# Tuning an antibody Fv against MG376

The target is the uncharacterized protein MG376 from Mycoplasma genitalium.

Target sequence: MLNCVFLEGEIESTKWSHKKTGFLVTIKQKRLFGERSFTDFFVFYANGQLAFELEAYTQKFKTISIEGILRTYLEKRSGIWKTTIEVVKIMKPNSKVMIDYQES

Starting Fv, numbered sequentially along each chain: VH: EVQLVQSGAEVKKPGASVKVSCKASGYTFTSGSTHWVRQAPGQGLEWIGGIIPLVDVAKYRQKFQGRVTMTADTSTSTVYMELSSLRSEDTAVYYCARLIYYYTPTGTYRSRLVWGQGTLVTVSS VL: DVQVTQSPSSLSASVGDRVTITCRSSQSITDDDGKASLSWYLHKPGKAPQLLIYEGSYRASGVPDRFSGSGSGTDFTLTISSLQPEDFATYYCMQYYGYPWTFGQGTKVEIK

The predicted pose of the binder on its target:
Amino acid sequence: MLNCVFLEGEIESTKWSHKKTGFLVTIKQKRLFGERSFTDFFVFYANGQLAFELEAYTQKFKTISIEGILRTYLEKRSGIWKTTIEVVKIMKPNSKVMIDYQES
Amino acid sequence: EVQLVQSGAEVKKPGASVKVSCKASGYTFTSGSTHWVRQAPGQGLEWIGGIIPLVDVAKYRQKFQGRVTMTADTSTSTVYMELSSLRSEDTAVYYCARLIYYYTPTGTYRSRLVWGQGTLVTVSS
Amino acid sequence: DVQVTQSPSSLSASVGDRVTITCRSSQSITDDDGKASLSWYLHKPGKAPQLLIYEGSYRASGVPDRFSGSGSGTDFTLTISSLQPEDFATYYCMQYYGYPWTFGQGTKVEIK
């Protein structure tokens, strides 16, 4: 089944999960519409050995690119399914790659 | 598929240093860690240390701290291990191994090691 | 440091025999998701270690069905259901739960 996410952005914040088994990263992306700007915030995480690699990366670099997958969990308090992003691969951003916005 | 190719065998005298290379097959630099393991004659496998090439951060087993240095050259996809102040007990086959992450067809995230072919280092007077 | 101890250190067996090797860690190496940070390797002189089992129980690609891994927490087992001529080798468990990574002392499987 197809399930893949590619994200790139500026690292906004990081934290370890309560159990210290997962490392969470929030990135931001700016979008421009004329003179207005909008900022999206995306959260992704890694577990195990990759969590330590992710932490080490965020301590050295300000921007990050990741390949990940969508995961869901049931939030017990609300009874609502939530979506998260689990990291599979960490990459340095290609500084010459732009996300092209094309009009249909 | 990742393949690791190590540099050739070396013969060294006590007190010298050796630098062994480990080149990954042709892929762009991504997450993962490279580890070095050795086997001395008649002994088991021993982890020496590991490096995260993407960020150039290394950790070493305590007994090698101060004698080993691991470095990465991302432009050539190559990791190096240098062991200094060699002694006869450092005679061993040295392996590099890369921890890779992958996603199974059933949707499960996994990690495993891929190994290089080994490099014999002989330390003799 | 997390230590792993294999048993036995050696054994003699014939083709077709069932072989069982155990590995015990000094502390639990199973994470909160239930994944064990333990792998099993086959090693022959002059060749790189061959991964057989990862995460305690998952068979690596191309590894025959006769190899299986089981266990959790601190106690792990590699089983070879019907020993073949190519299976005479030294077997290692390895924990990768935390640094330093450690190997068991090895189990040599020899022709009886």

All structures and changes in binding described here are computed predictions, and none has been checked by experiment.

## 1. Heavy V55Q and Y109V, light W101Q

Heavy Val55 rests against target Ala56, Tyr57 and Phe61, heavy Tyr109 covers target Leu50 and Val88, and light Trp101 grazes target Gln49. What happens when all three change?

The mutant is predicted to weaken binding greatly and is dropped. It cannot be placed reliably on the target, so lost hydrophobic packing is only a guess at the cause.

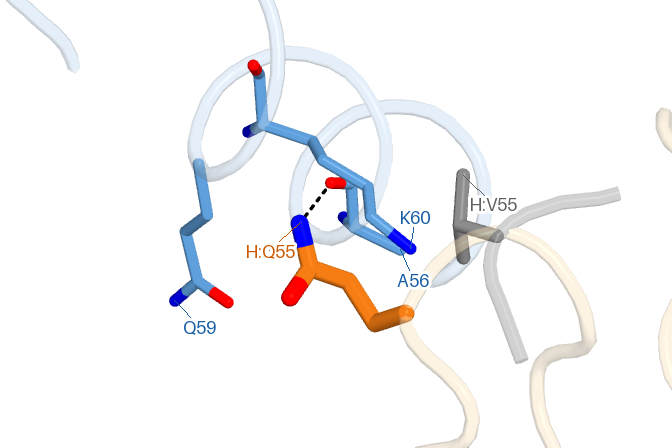
Heavy V55Q near target Ala56, Gln59 and Lys60, with the old binder overlaid on the new pose (old side chain gray, new orange, target blue). Throughout, dashed lines are the polar contacts of just the one model drawn; the discussion ignores those that don't recur across predictions.

## 2. Heavy G107L and Y109L

Heavy Gly107 hydrogen-bonds through its backbone to target Arg71, while heavy Tyr109 lies on target Leu50 and Val88. How do two leucines fare?

They are predicted to strengthen binding, and this becomes the working design. Heavy Leu107 keeps the backbone bond and reaches target Asn3, while heavy Leu109 meets target Glu86 and Val88. Adding a side chain where glycine had none may help, though either substitution could be responsible.

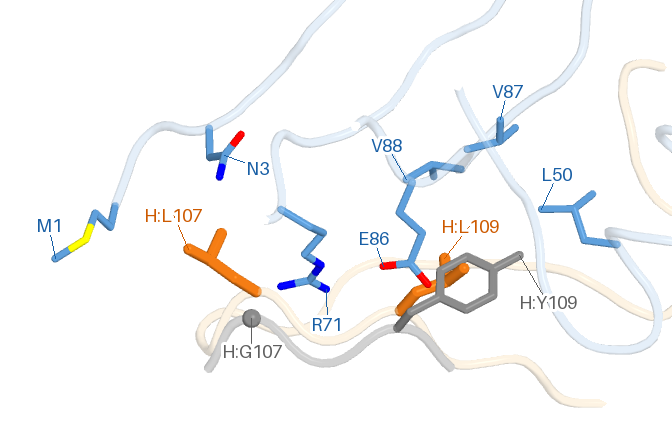
Heavy G107L and Y109L with target Asn3, Leu50, Arg71, Glu86 and Val88.

## 3. Heavy S33A and Y101M

Heavy Ser33 skims target Gln49 and Glu53. Heavy Tyr101 leans on target Leu50 and hydrogen-bonds to its backbone and to target Glu53. What follows from removing both hydroxyls?

Predicted binding weakens, so the working design stands. Heavy Ala33 gains a backbone bond to target Glu53, but heavy Met101 only brushes target Leu50 and Val88. Losing the tyrosine's packing and hydrogen bonds together is the likely cost.

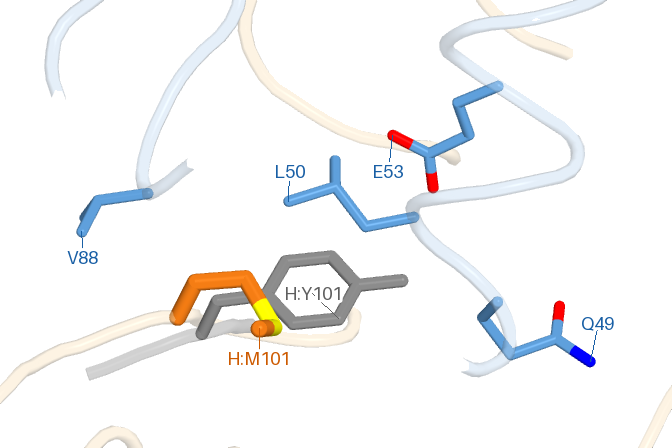
Heavy Y101M with target Gln49, Leu50, Glu53 and Val88.

## 4. Heavy Y103L, light I29V and T30D

Heavy Tyr103 contacts target Ile69 and Val88, whereas light Ile29 and Thr30 have no lasting partner. Which way does this trio move binding?

It is predicted to strengthen binding, and all three substitutions carry forward. Heavy Leu103 still holds target Ile69. Light Val29 stays clear and light Asp30 hardly reaches target Thr21, but nearby light Asp32 gains contact with target Thr21 and a hydrogen bond to the target Gly22 backbone. The light loop may be better seated.

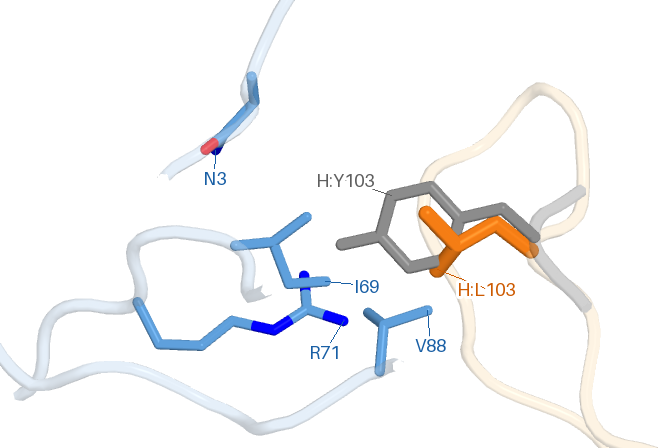
Heavy Y103L with target Asn3, Ile69, Arg71 and Val88.

## 5. Heavy L103Y and L107G, light Y97F

Heavy Leu103 touches target Ile69, heavy Leu107 target Asn3, and light Tyr97 target Thr21. What if both leucines revert and the tyrosine loses its hydroxyl?

This is predicted to weaken binding and is set aside. Heavy Tyr103 regains target Val88 and light Phe97 keeps target Thr21, but heavy Gly107 gives up target Asn3, and heavy Ser31 releases target Ile90. Alongside mutant 2, this suggests that heavy Leu107 contributes.

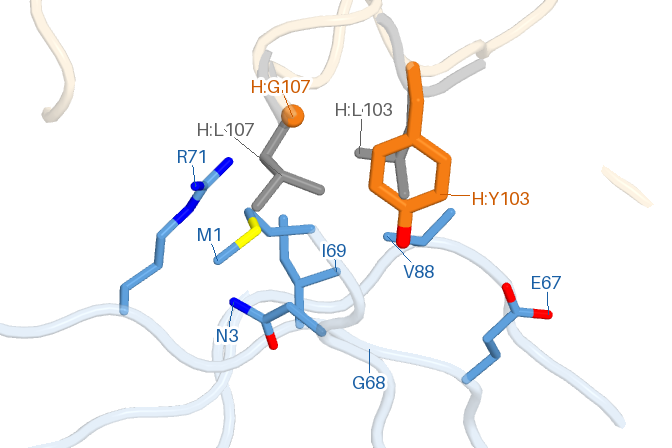
Heavy L103Y and L107G with target Asn3, Ile69, Arg71 and Val88.

## 6. Light D32N

Light Asp32 hydrogen-bonds to target Ser17, Thr21 and the Gly22 backbone. Does its charge matter?

Predicted binding is essentially unchanged, and aspartate stays. Asparagine loses the bond to target Gly22 but still bonds to target Ser17 and Thr21, whose neutral hydroxyls apparently need no charged partner.

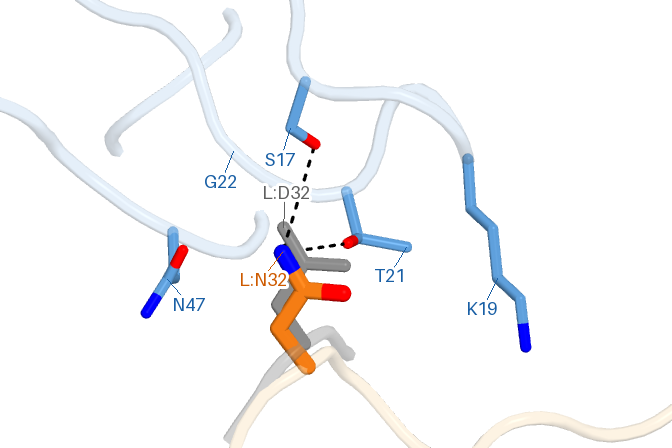
Light D32N with target Ser17, Thr21 and Gly22.

## 7. Light Y97E

Light Tyr97 sits against target Thr21. What does swapping the ring for an acid do?

The prediction hardly moves, so the substitution is not kept. Glutamate only skims target Thr21 and Phe52, suggesting that the ring contributes little.

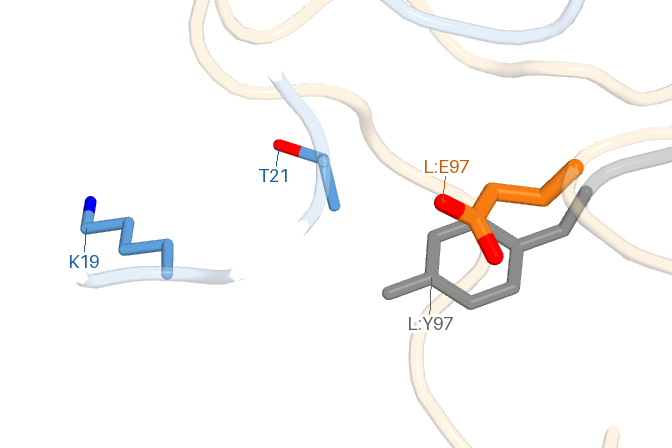
Light Y97E with target Lys19 and Thr21.

## 8. Heavy F29W and L109Q

Heavy Phe29 has no stable target contact, and heavy Leu109 lies against target Glu86 and Val88. How do a larger ring and an amide compare?

Binding is predicted to stay about level, and neither is adopted. Heavy Trp29 finds no partner, while heavy Gln109 still covers target Val88, a contact that seems to tolerate a polar side chain.

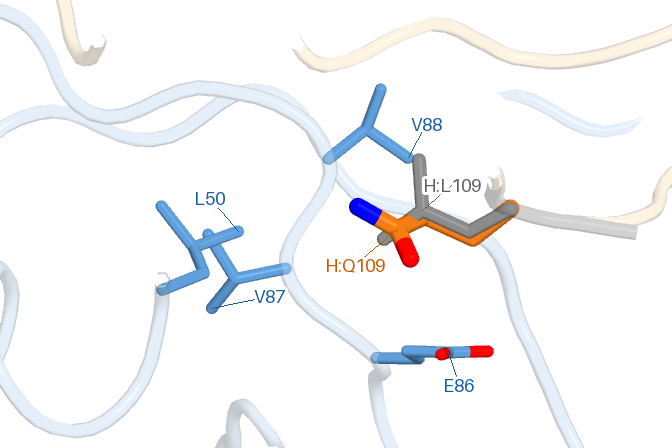
Heavy L109Q with target Leu50, Glu86 and Val88.

## 9. Heavy F29E and Y101I

Heavy Phe29 lacks a partner, while heavy Tyr101 both packs and hydrogen-bonds with target Leu50 and Glu53. What comes of an acid and an isoleucine?

Little change in binding is predicted, and the working design stands. Heavy Ile101 loses the hydrogen bonds but, unlike methionine, stays against target Leu50. Heavy Glu29 forms a salt bridge with target Lys89, which may offset the loss.

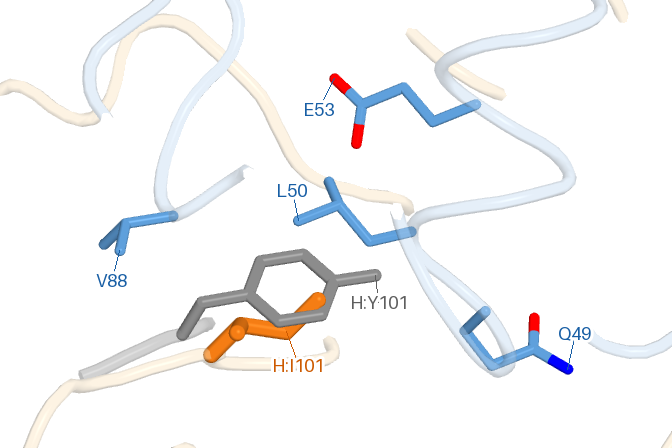
Heavy Y101I with target Gln49, Leu50, Glu53 and Val88.

## 10. Heavy R112Y

Heavy Arg112 makes no sustained contact with the target. What does tyrosine do there?

It is predicted to strengthen binding slightly and is kept. The tyrosine finds no partner either. Heavy Tyr101 and light Tyr96 gain contacts with target Gln49 while others loosen at target Lys89 and Ile90, so the contacts offer no clear explanation.

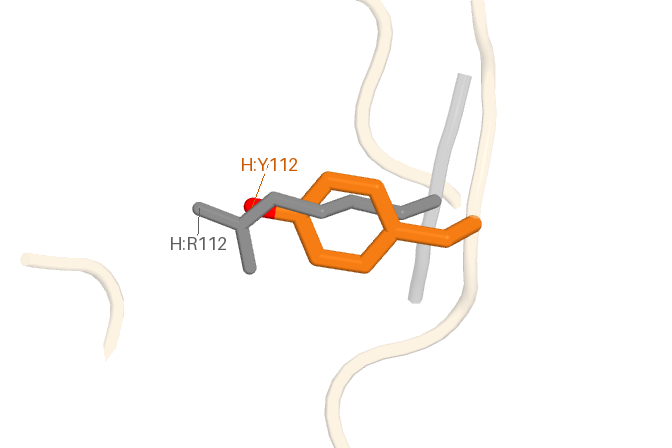
Heavy R112Y, with no target residue near enough to draw.

## 11. Heavy V57T, light W101F

Heavy Val57 grazes target Ala56 and Lys60, and light Trp101 now presses on target Gln49. What do a hydroxyl and a smaller ring bring?

A slight strengthening is predicted, and both join the working design. Heavy Thr57 has no steady partner, light Phe101 keeps target Gln49, and heavy Thr30 and Ser31 re-engage the target strand around Ile90. Threonine may suit the interface edge, and the smaller ring seems sufficient.

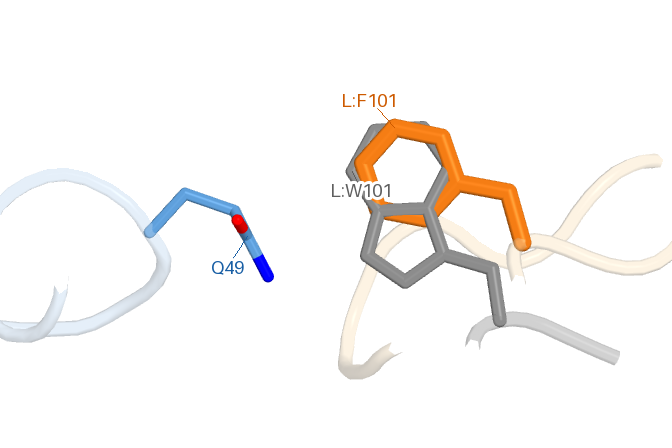
Light W101F with target Gln49.

## 12. Heavy V55Y and T108D

Heavy Val55 nestles among target Ala56, Tyr57 and Phe61, while heavy Thr108 just reaches target Arg71. How are added bulk and a negative charge received?

The pair is predicted to weaken binding and is discarded. Heavy Tyr55 retains only target Tyr57 of those three, and heavy Asp108 forms no salt bridge with target Arg71. Together with mutant 1, this hints that the helical patch prefers a compact hydrophobic residue.

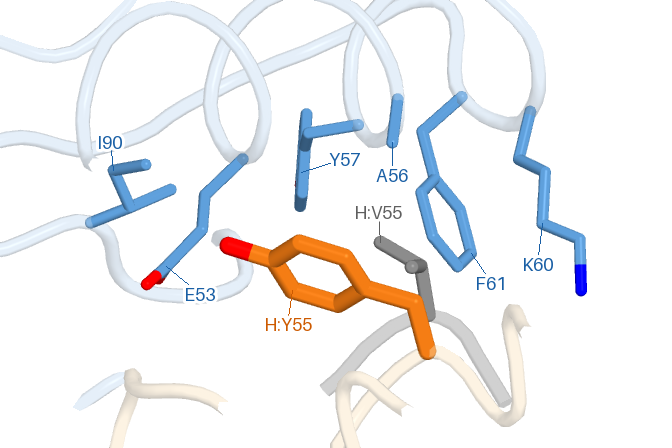
Heavy V55Y with target Ala56, Tyr57, Lys60 and Phe61.

## 13. Light Y97L and G98Y

Light Tyr97 now bonds through its backbone to target Gln49, which light Gly98 merely brushes. What if the ring moves one position along?

Predicted binding strengthens slightly, and both substitutions stay. Light Leu97 keeps the bond and contacts target Thr21 and Gly48, while light Tyr98 meets target Thr21 and Phe52. The wider coverage probably helps.

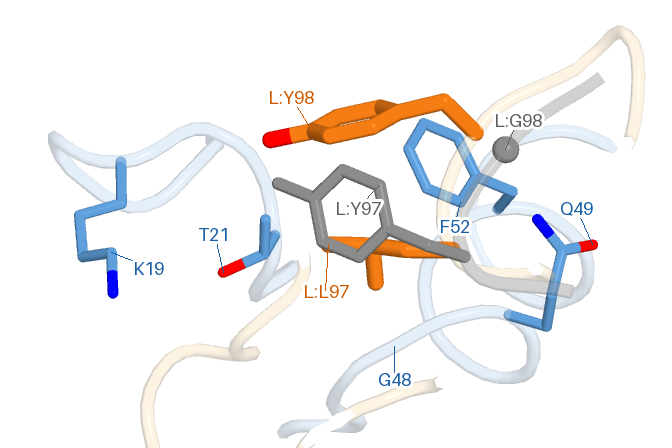
Light Y97L and G98Y with target Thr21, Gly48, Gln49 and Phe52.

## 14. Heavy S31D and P105S, light D31T

Heavy Ser31 now only skims target Lys89 and Ile90, and heavy Pro105 has no partner. Light Asp31 touches target Asn47 and bonds through its backbone to target Lys19. What results from changing all three?

The mutant is predicted to strengthen binding slightly and is adopted. Heavy Ser105 stays clear and light Thr31 makes only faint contacts. Two new salt bridges may explain the gain: heavy Asp31 with target Lys89, and light Lys35 with target Glu86.

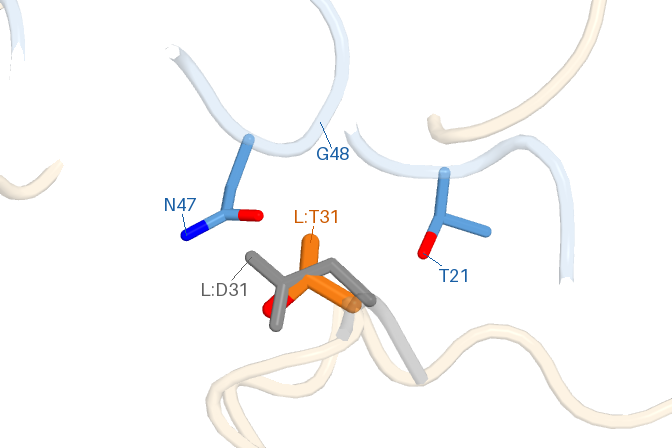
Light D31T with target Thr21, Asn47 and Gly48.

## What the predictions favor

The best design combines mutants 2, 4, 10, 11, 13 and 14, and is predicted to bind far more strongly than the starting Fv.

Final sequence: VH: EVQLVQSGAEVKKPGASVKVSCKASGYTFTDGSTHWVRQAPGQGLEWIGGIIPLVDTAKYRQKFQGRVTMTADTSTSTVYMELSSLRSEDTAVYYCARLIYYLTSTLTLRSYLVWGQGTLVTVSS VL: DVQVTQSPSSLSASVGDRVTITCRSSQSVDTDDGKASLSWYLHKPGKAPQLLIYEGSYRASGVPDRFSGSGSGTDFTLTISSLQPEDFATYYCMQYLYYPFTFGQGTKVEIK

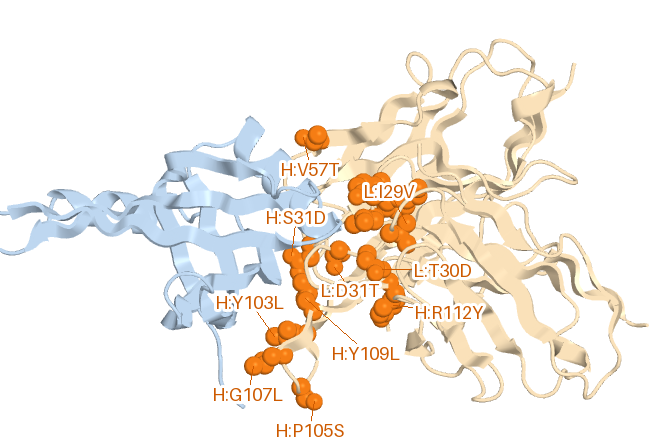
The final complex, with the target pale blue, the binder pale orange and side chains that differ from the start as orange spheres.

Along the target's helical face, the predictions favor aliphatic residues at heavy 52, 54 and 55, and a side chain at heavy 101 that stays against target Leu50, with tyrosine adding hydrogen bonds. Leucines at heavy 103, 107 and 109 suit target Ile69, Asn3 and Val88, respectively.

They also favor a hydrogen-bonding residue at light 32, packing from light 97 to 99 and 101 around target Thr21 and Gln49, and opposite charges facing target Lys89 and Glu86. They argue against glutamine or tyrosine at heavy 55, methionine at heavy 101 and glycine at heavy 107, although each warning rests on mutants with several substitutions.